# Mutating a minibinder against the antiactivator QslA

A phenylalanine stands out from a helix of the target, a LasR-specific antiactivator QslA domain-containing protein, with serines on one side and an alanine, a leucine and a tyrosine on the other. A neighboring helix presents two arginines. Our 94-residue minibinder covers this surface mainly with its first two helices. All structures and binding outcomes here are computed predictions, with no experimental measurement behind them.

Target sequence: MIKPADVPLGRADFHAQHQVQAREQAEQWLAQRAHLQSSWFSWVATQLYQLSPPEYAAMVRRELQALTE

Starting binder: LPITANTIAALVPQFIKILVEDPGAQGFIVKIILGMYHVVKKFKKGSKERKRGVKLVKKLIKEAIKYVKASDNPDAKKLLKKLKKIDKLLSKLQ

Predicted starting complex, target first:
């Protein structure tokens, strides 16, 4: 079901939109891992610290956890 | 710009909170701890900044060990071994 841009999304749809954005953010950071090597996880920690709101930062972290398992 | 001991000090409480709230994050936090060890290793040998960094990362290790031991994580034994190894590596930097 396609919703118009001006219609508020339901809570599940809002979380689904943030989930996709968080996954894409995590993938962009993961693409830097070969370049940053041993500095990557500390760099990730600083990037997560700067993200807002904290709930979004947690979503990005969870995507990174899945991608680095 | 390089990560400082002040940066680590700001990050430690954030990751302790994650340990409390998300048992699924334990493996990820062990990887962050290893990353922090590598940062601290780059601080000047014998400096106050290195000594402070060692203390801060050891504090996070202590909390991680506590929560890993209390968990039903099937990887708990592996994570504890890694945490204890990093703690030993930090002790050698002092």
């Amino acid at each position: 079901m396609i919703k118009p841009a001006d219609v508020p999304l339901g809570r599940a749809d809002f979380h689904a939109q943030h989930q996709v954005q968080a996954r894409e953010q995590a993938e962009q950071w993961l693409a830097q891992r070969a370049h940053l090597q041993s500095s990557w996880f500390s760099w990730v920690a600083t990037q997560l610290y700067q993200l807002s709101p904290p709930e979004y930062a947690a979503m990005v972290r969870r995507e990174l956890q899945a991608l680095t398992e | 710009l390089p990560i400082t001991a002040n940066t680590i000090a700001a990050l430690v409480p954030q990751f302790i909170k994650i340990l409390v709230e998300d048992p699924g994050a334990q493996g990820f936090i062990v990887k962050i701890i290893l990353g922090m060890y590598h940062v601290v290793k780059k601080f000047k040998k014998g400096s106050k900044e290195r000594k402070r960094g060692v203390k801060l990362v050891k504090k996070l290790i202590k909390e991680a060990i506590k929560y890993v031991k209390a968990s039903d994580n099937p990887d708990a034994k592996k994570l504890l071994k890694k945490l204890k190894k990093i703690d030993k590596l930090l002790s050698k930097l002092q």

That phenylalanine is target F41, and binder F28, K31 and I32 gather around it. Each mutant is made from the best design so far and compared with it.

## G35S

With G35S, in helix 2, the design is expected to be a stronger binder. The glycine only grazes target S38, F41 and S42. Serine rests against F41 and hydrogen-bonds to the S42 side chain and the backbones of S38 and S42, so it probably fills a small polar gap. We keep it.

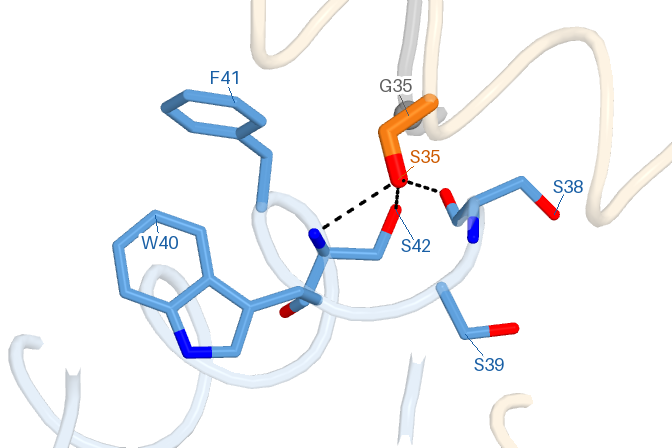
G35S beside target S38, F41 and S42, with the old residue in gray, the new in orange and the target's in blue. Only one of the repeated predictions is pictured each time, with dashes for its possible hydrogen bonds; some don't hold up in repeat predictions, and the text doesn't count them.

## A10K and I18Q

Together, A10K and I18Q in helix 1 are expected to give a much weaker binder. Lysine, like alanine, hardly reaches target Y49, while glutamine gives up most of isoleucine's packing on target R61. Binder K31 also loses its hydrogen bond to the target T68 backbone. The arginine's stem may prefer a nonpolar neighbor, though either mutation could be responsible.

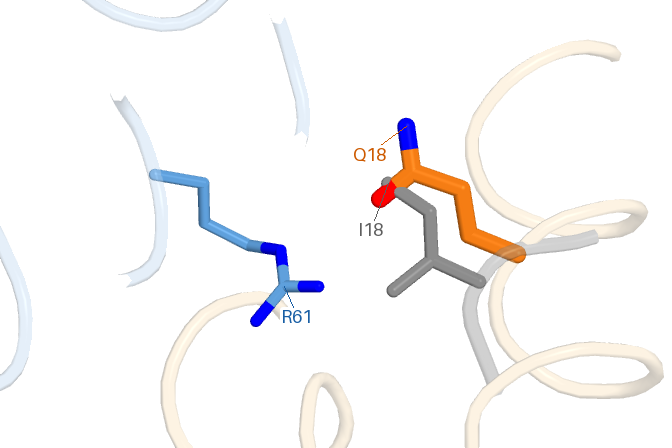
I18Q beside target R61.

## A10I and Q14Y

The A10I and Q14Y mutant is expected to be a stronger binder. Isoleucine packs against target Y49, which alanine only brushed. Tyrosine retains glutamine's contact with Y49 and adds both packing and a backbone hydrogen bond at target L48. Fuller coverage of this hydrophobic patch is a plausible reason, and both mutations go forward.

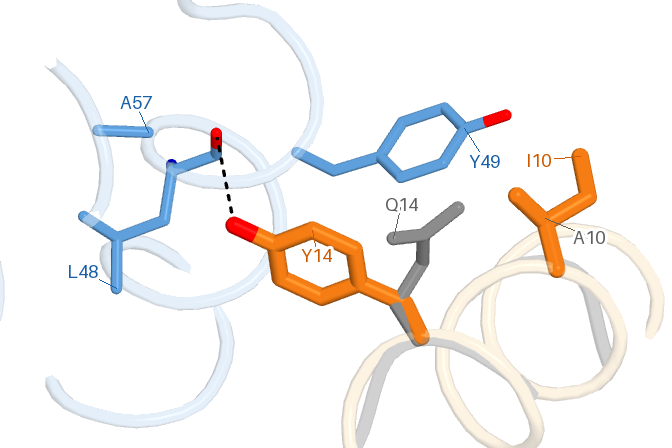
Q14Y and A10I with target L48, Y49 and A57.

## T7Q and S35L

A far weaker binder is expected from T7Q with S35L. The mutant cannot be placed reliably on the target, so only the old contacts guide us. Binder T7, in helix 1, skims target T46, whereas S35 makes several hydrogen bonds. I suspect the bulkier leucine, which has no hydroxyl.

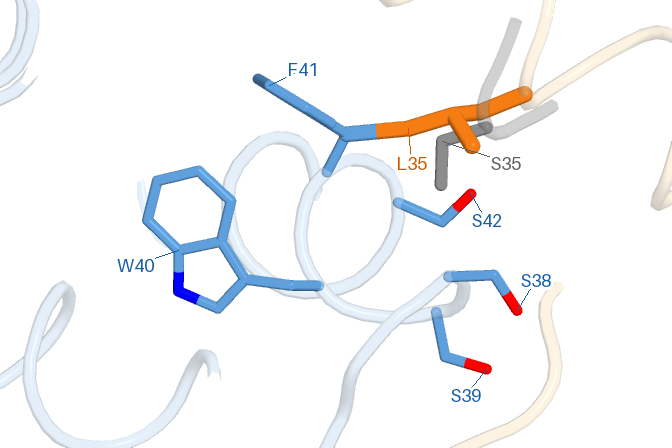
S35L among target S38, F41 and S42.

## Y14L and D22A

Y14L with D22A is also expected to make a much weaker binder, and its position is uncertain. Leucine cannot supply tyrosine's hydrogen bond to target L48, and alanine removes the loop carboxylate that pairs with target R61 and R62. Either loss could matter.

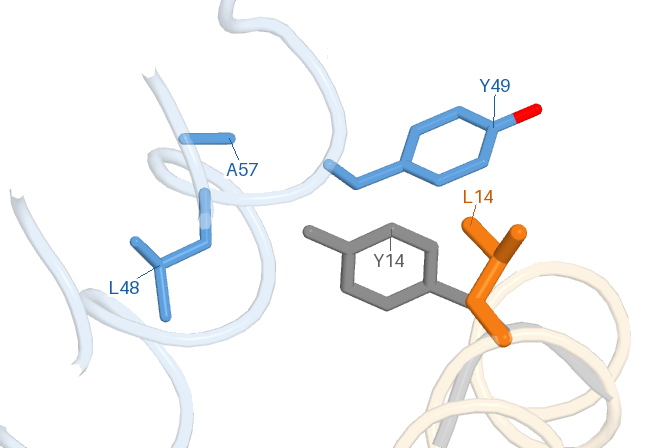
Y14L, laid onto the earlier design's pose, near target L48, Y49 and A57.

## A25D

On its own, A25D in helix 2 yields what is expected to be a weaker binder. Alanine lightly touches target R61 and Q65, and aspartate forms a salt bridge with R61. But binder D22 loses its bridge to target R62, and binder G24 its backbone hydrogen bond to Q65. The new charge seems to cost more than it adds.

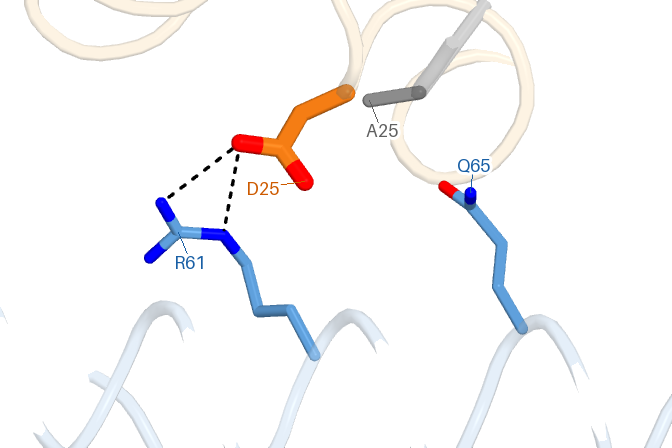
A25D with target R61 and Q65.

## F28Y and S35T

Combine F28Y with S35T and the expectation is a far weaker binder, with no dependable model of the complex. Binder F28 normally nestles among target F41, L48, R61, L64 and Q65, where an added hydroxyl may be hard to bury. Threonine's extra methyl could equally crowd the site serine occupies beside target S42.

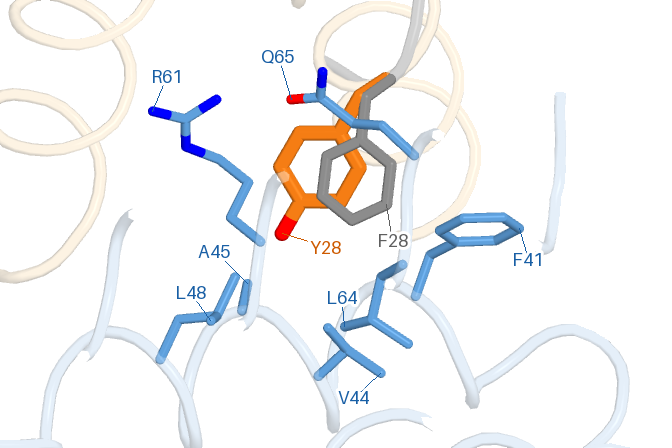
F28Y, superimposed on the earlier design's pose, among target F41, L48, R61, L64 and Q65.

## I10Y and I32Q

The mutant carrying I10Y and I32Q is expected to be a much weaker binder, and it finds no convincing placement. The original isoleucines lie against target Y49 and against target F41 and A45, respectively. A polar amide probably suits the latter patch poorly, although tyrosine's bulk may contribute.

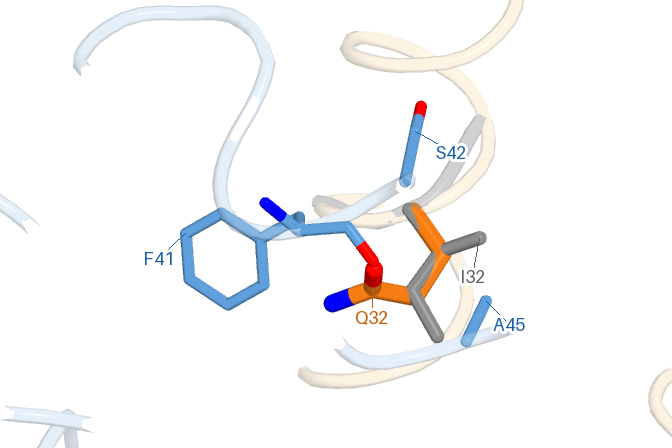
I32Q, laid onto the earlier design's pose, with target F41, S42 and A45.

## G24Q and V39Y

G24Q and V39Y, both in helix 2, are expected to produce a weaker binder. Glutamine preserves glycine's backbone hydrogen bond to target Q65, and tyrosine, like valine, only skims the target's serines. Binder H38 loses its packing on target S38, while binder K42 gains a hydrogen bond to target S39. These contacts do not clearly explain the decline.

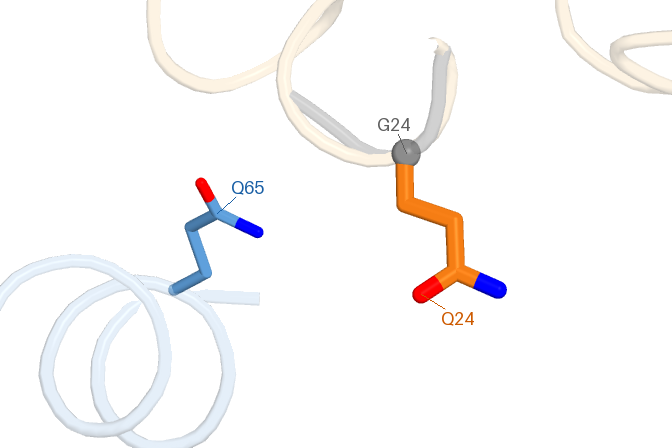
G24Q beside target Q65.

## F15N and V20K

A stronger binder is expected when F15N and V20K enter helix 1. Asparagine loosens phenylalanine's contact with target A45, and neither residue at position 20 steadily touches the target. Binder I3, A25 and F28 gain packing on target W43, R61 and V44, respectively, while I3 leaves target T46 and binder S35 loses some contact with target S42. The interface may resettle, but the cause is unclear. Both mutations stay.

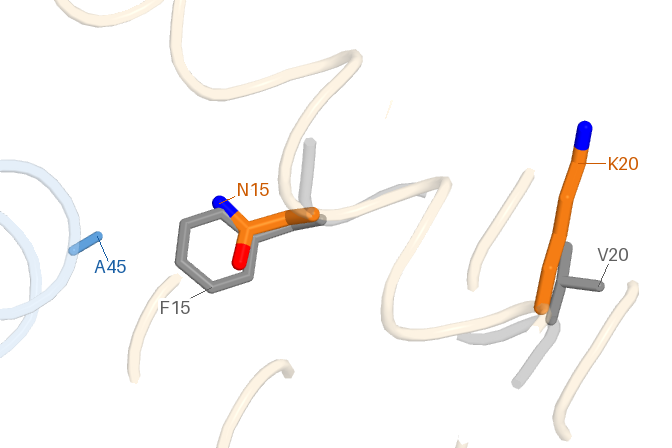
F15N and V20K with target A45.

## V39E

V39E is expected to leave binding about the same. Valine now rests on target S39, and glutamate adds a hydrogen bond to that contact. Such a bond may gain little over one to water. The best design so far keeps valine.

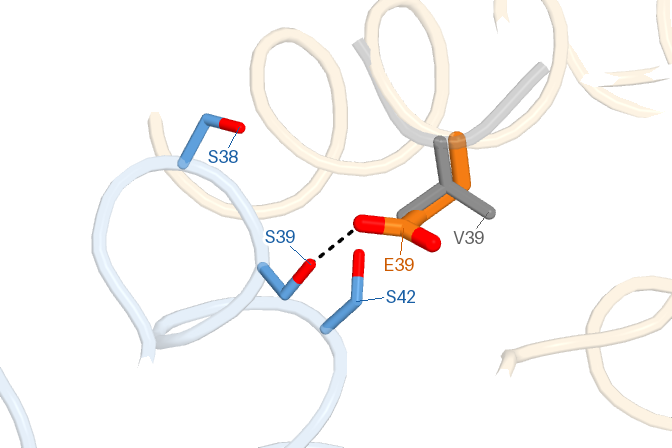
V39E near target S38, S39 and S42.

## L11F and K31Y

With L11F and K31Y, we expect a far weaker binder, and no trustworthy arrangement emerges. Binder L11 fits between target A45, T46 and Y49, while K31 lies along target F41 and hydrogen-bonds to the T68 backbone. Rigid aromatic rings may not fit one or both places.

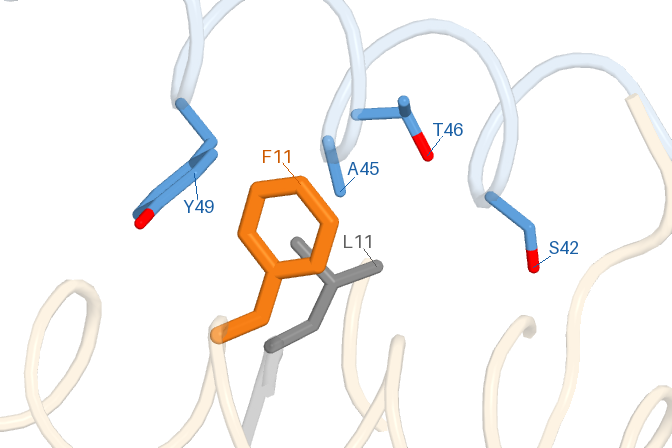
L11F with target S42, A45, T46 and Y49.

## F43M and L89K

The pairing of F43M, in a loop, with L89K, in helix 4, is expected to give a comparable binder. Neither position holds a steady contact with the target before or after, which likely explains the indifference. Neither mutation is kept.

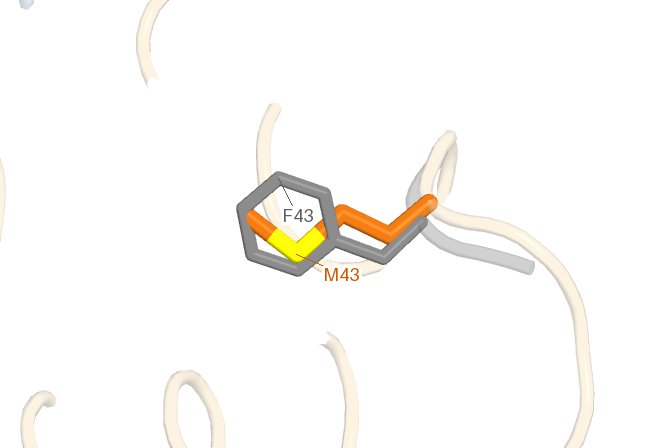
F43M, with no target residue close enough to draw.

## K31R and S35G

Introducing K31R with S35G is expected to make a weaker binder. Arginine keeps lysine's contacts and adds a hydrogen bond to target T68. Glycine, however, gives up serine's hydrogen bonds to target S38 and S42 and its packing on F41. Given the result for G35S alone, losing serine is the likelier cause.

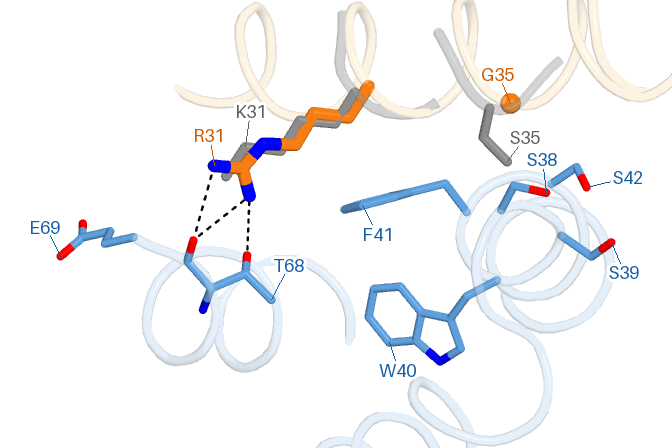
K31R and S35G with target S38, F41, S42 and T68.

## K42S

The K42S mutant is expected to be neither a stronger nor a weaker binder. This helix 2 lysine only brushes target S38 and S39, and its replacement makes no lasting contact, so there seems little to lose. Lysine stays.

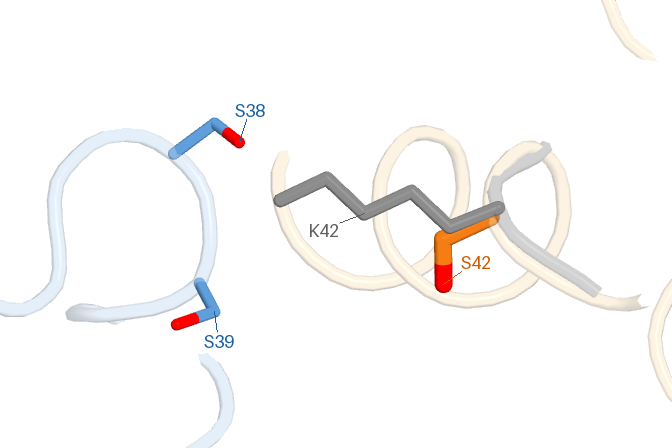
Binder K42S near target S38 and S39.

## I3L and A25S

Binding is expected to change little with I3L and A25S. In the binder's opening loop, leucine keeps contact with target S42 but loses W43, while binder L1 picks up target T46 and Q50. Serine adds a hydrogen bond to alanine's packing on target R61. Gains and losses may cancel, and the pair is not retained.

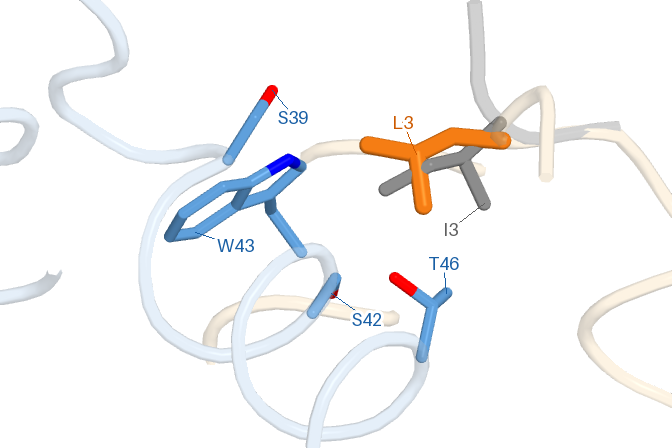
I3L with target S39, S42, W43 and T46.

## I18P

I18P is expected to give a much weaker binder. Isoleucine lies against target R61, whereas the proline mutant has no reliable position on the target. Proline lacks a backbone amide hydrogen and probably distorts helix 1, besides removing isoleucine's packing.

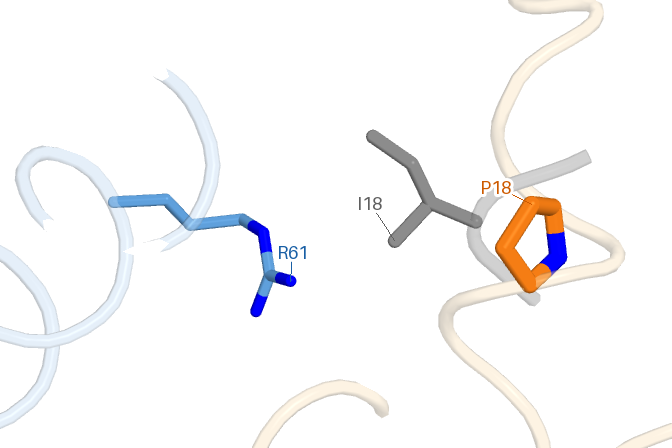
I18P, laid onto the earlier design's pose, beside target R61.

## The design with G35S, A10I, Q14Y, F15N and V20K

The best design overall carries these five mutations. It is expected to be a far stronger binder than the start, and its interface is modelled with confidence.

Final binder: LPITANTIAILVPYNIKILKEDPGAQGFIVKIILSMYHVVKKFKKGSKERKRGVKLVKKLIKEAIKYVKASDNPDAKKLLKKLKKIDKLLSKLQ

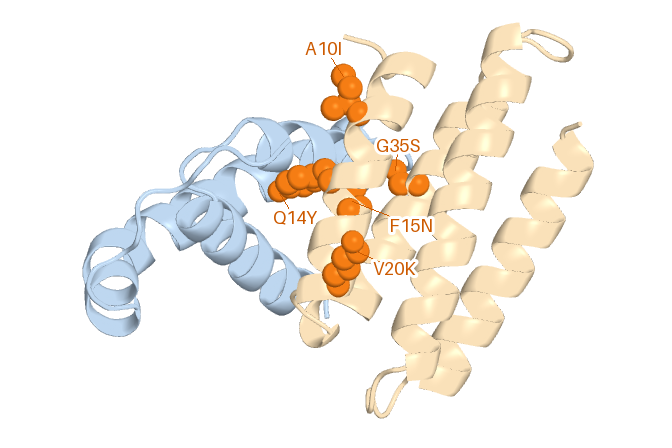
The whole final complex, with the target pale blue, the binder pale orange and side chains that differ from the start as orange spheres.

## What this target wants

The predictions favor nonpolar cover around target F41, supplied by binder F28, I32 and the stem of K31. Next door, binder position 35 does best with serine, small enough to fit and able to hydrogen-bond to target S38 and S42. That preference over glycine has the support of a single mutation.

Along helix 1, the favored arrangement sets aliphatic I10 and L11 and aromatic Y14 against target Y49, with Y14 also bonding to the target L48 backbone. Target R61 takes nonpolar packing from binder I18 and shares the acidic binder D22 with target R62. Binder position 25 appears to suit a small, uncharged residue.

The predictions argue against proline at binder position 18 and aspartate at 25. They also caution against enlarging 11, 28 or 35, putting a ring at 31, or making 18 or 32 polar, although that evidence comes from paired mutations. Extra hydrogen bonds from binder positions 39 and 42 bring no evident predicted gain.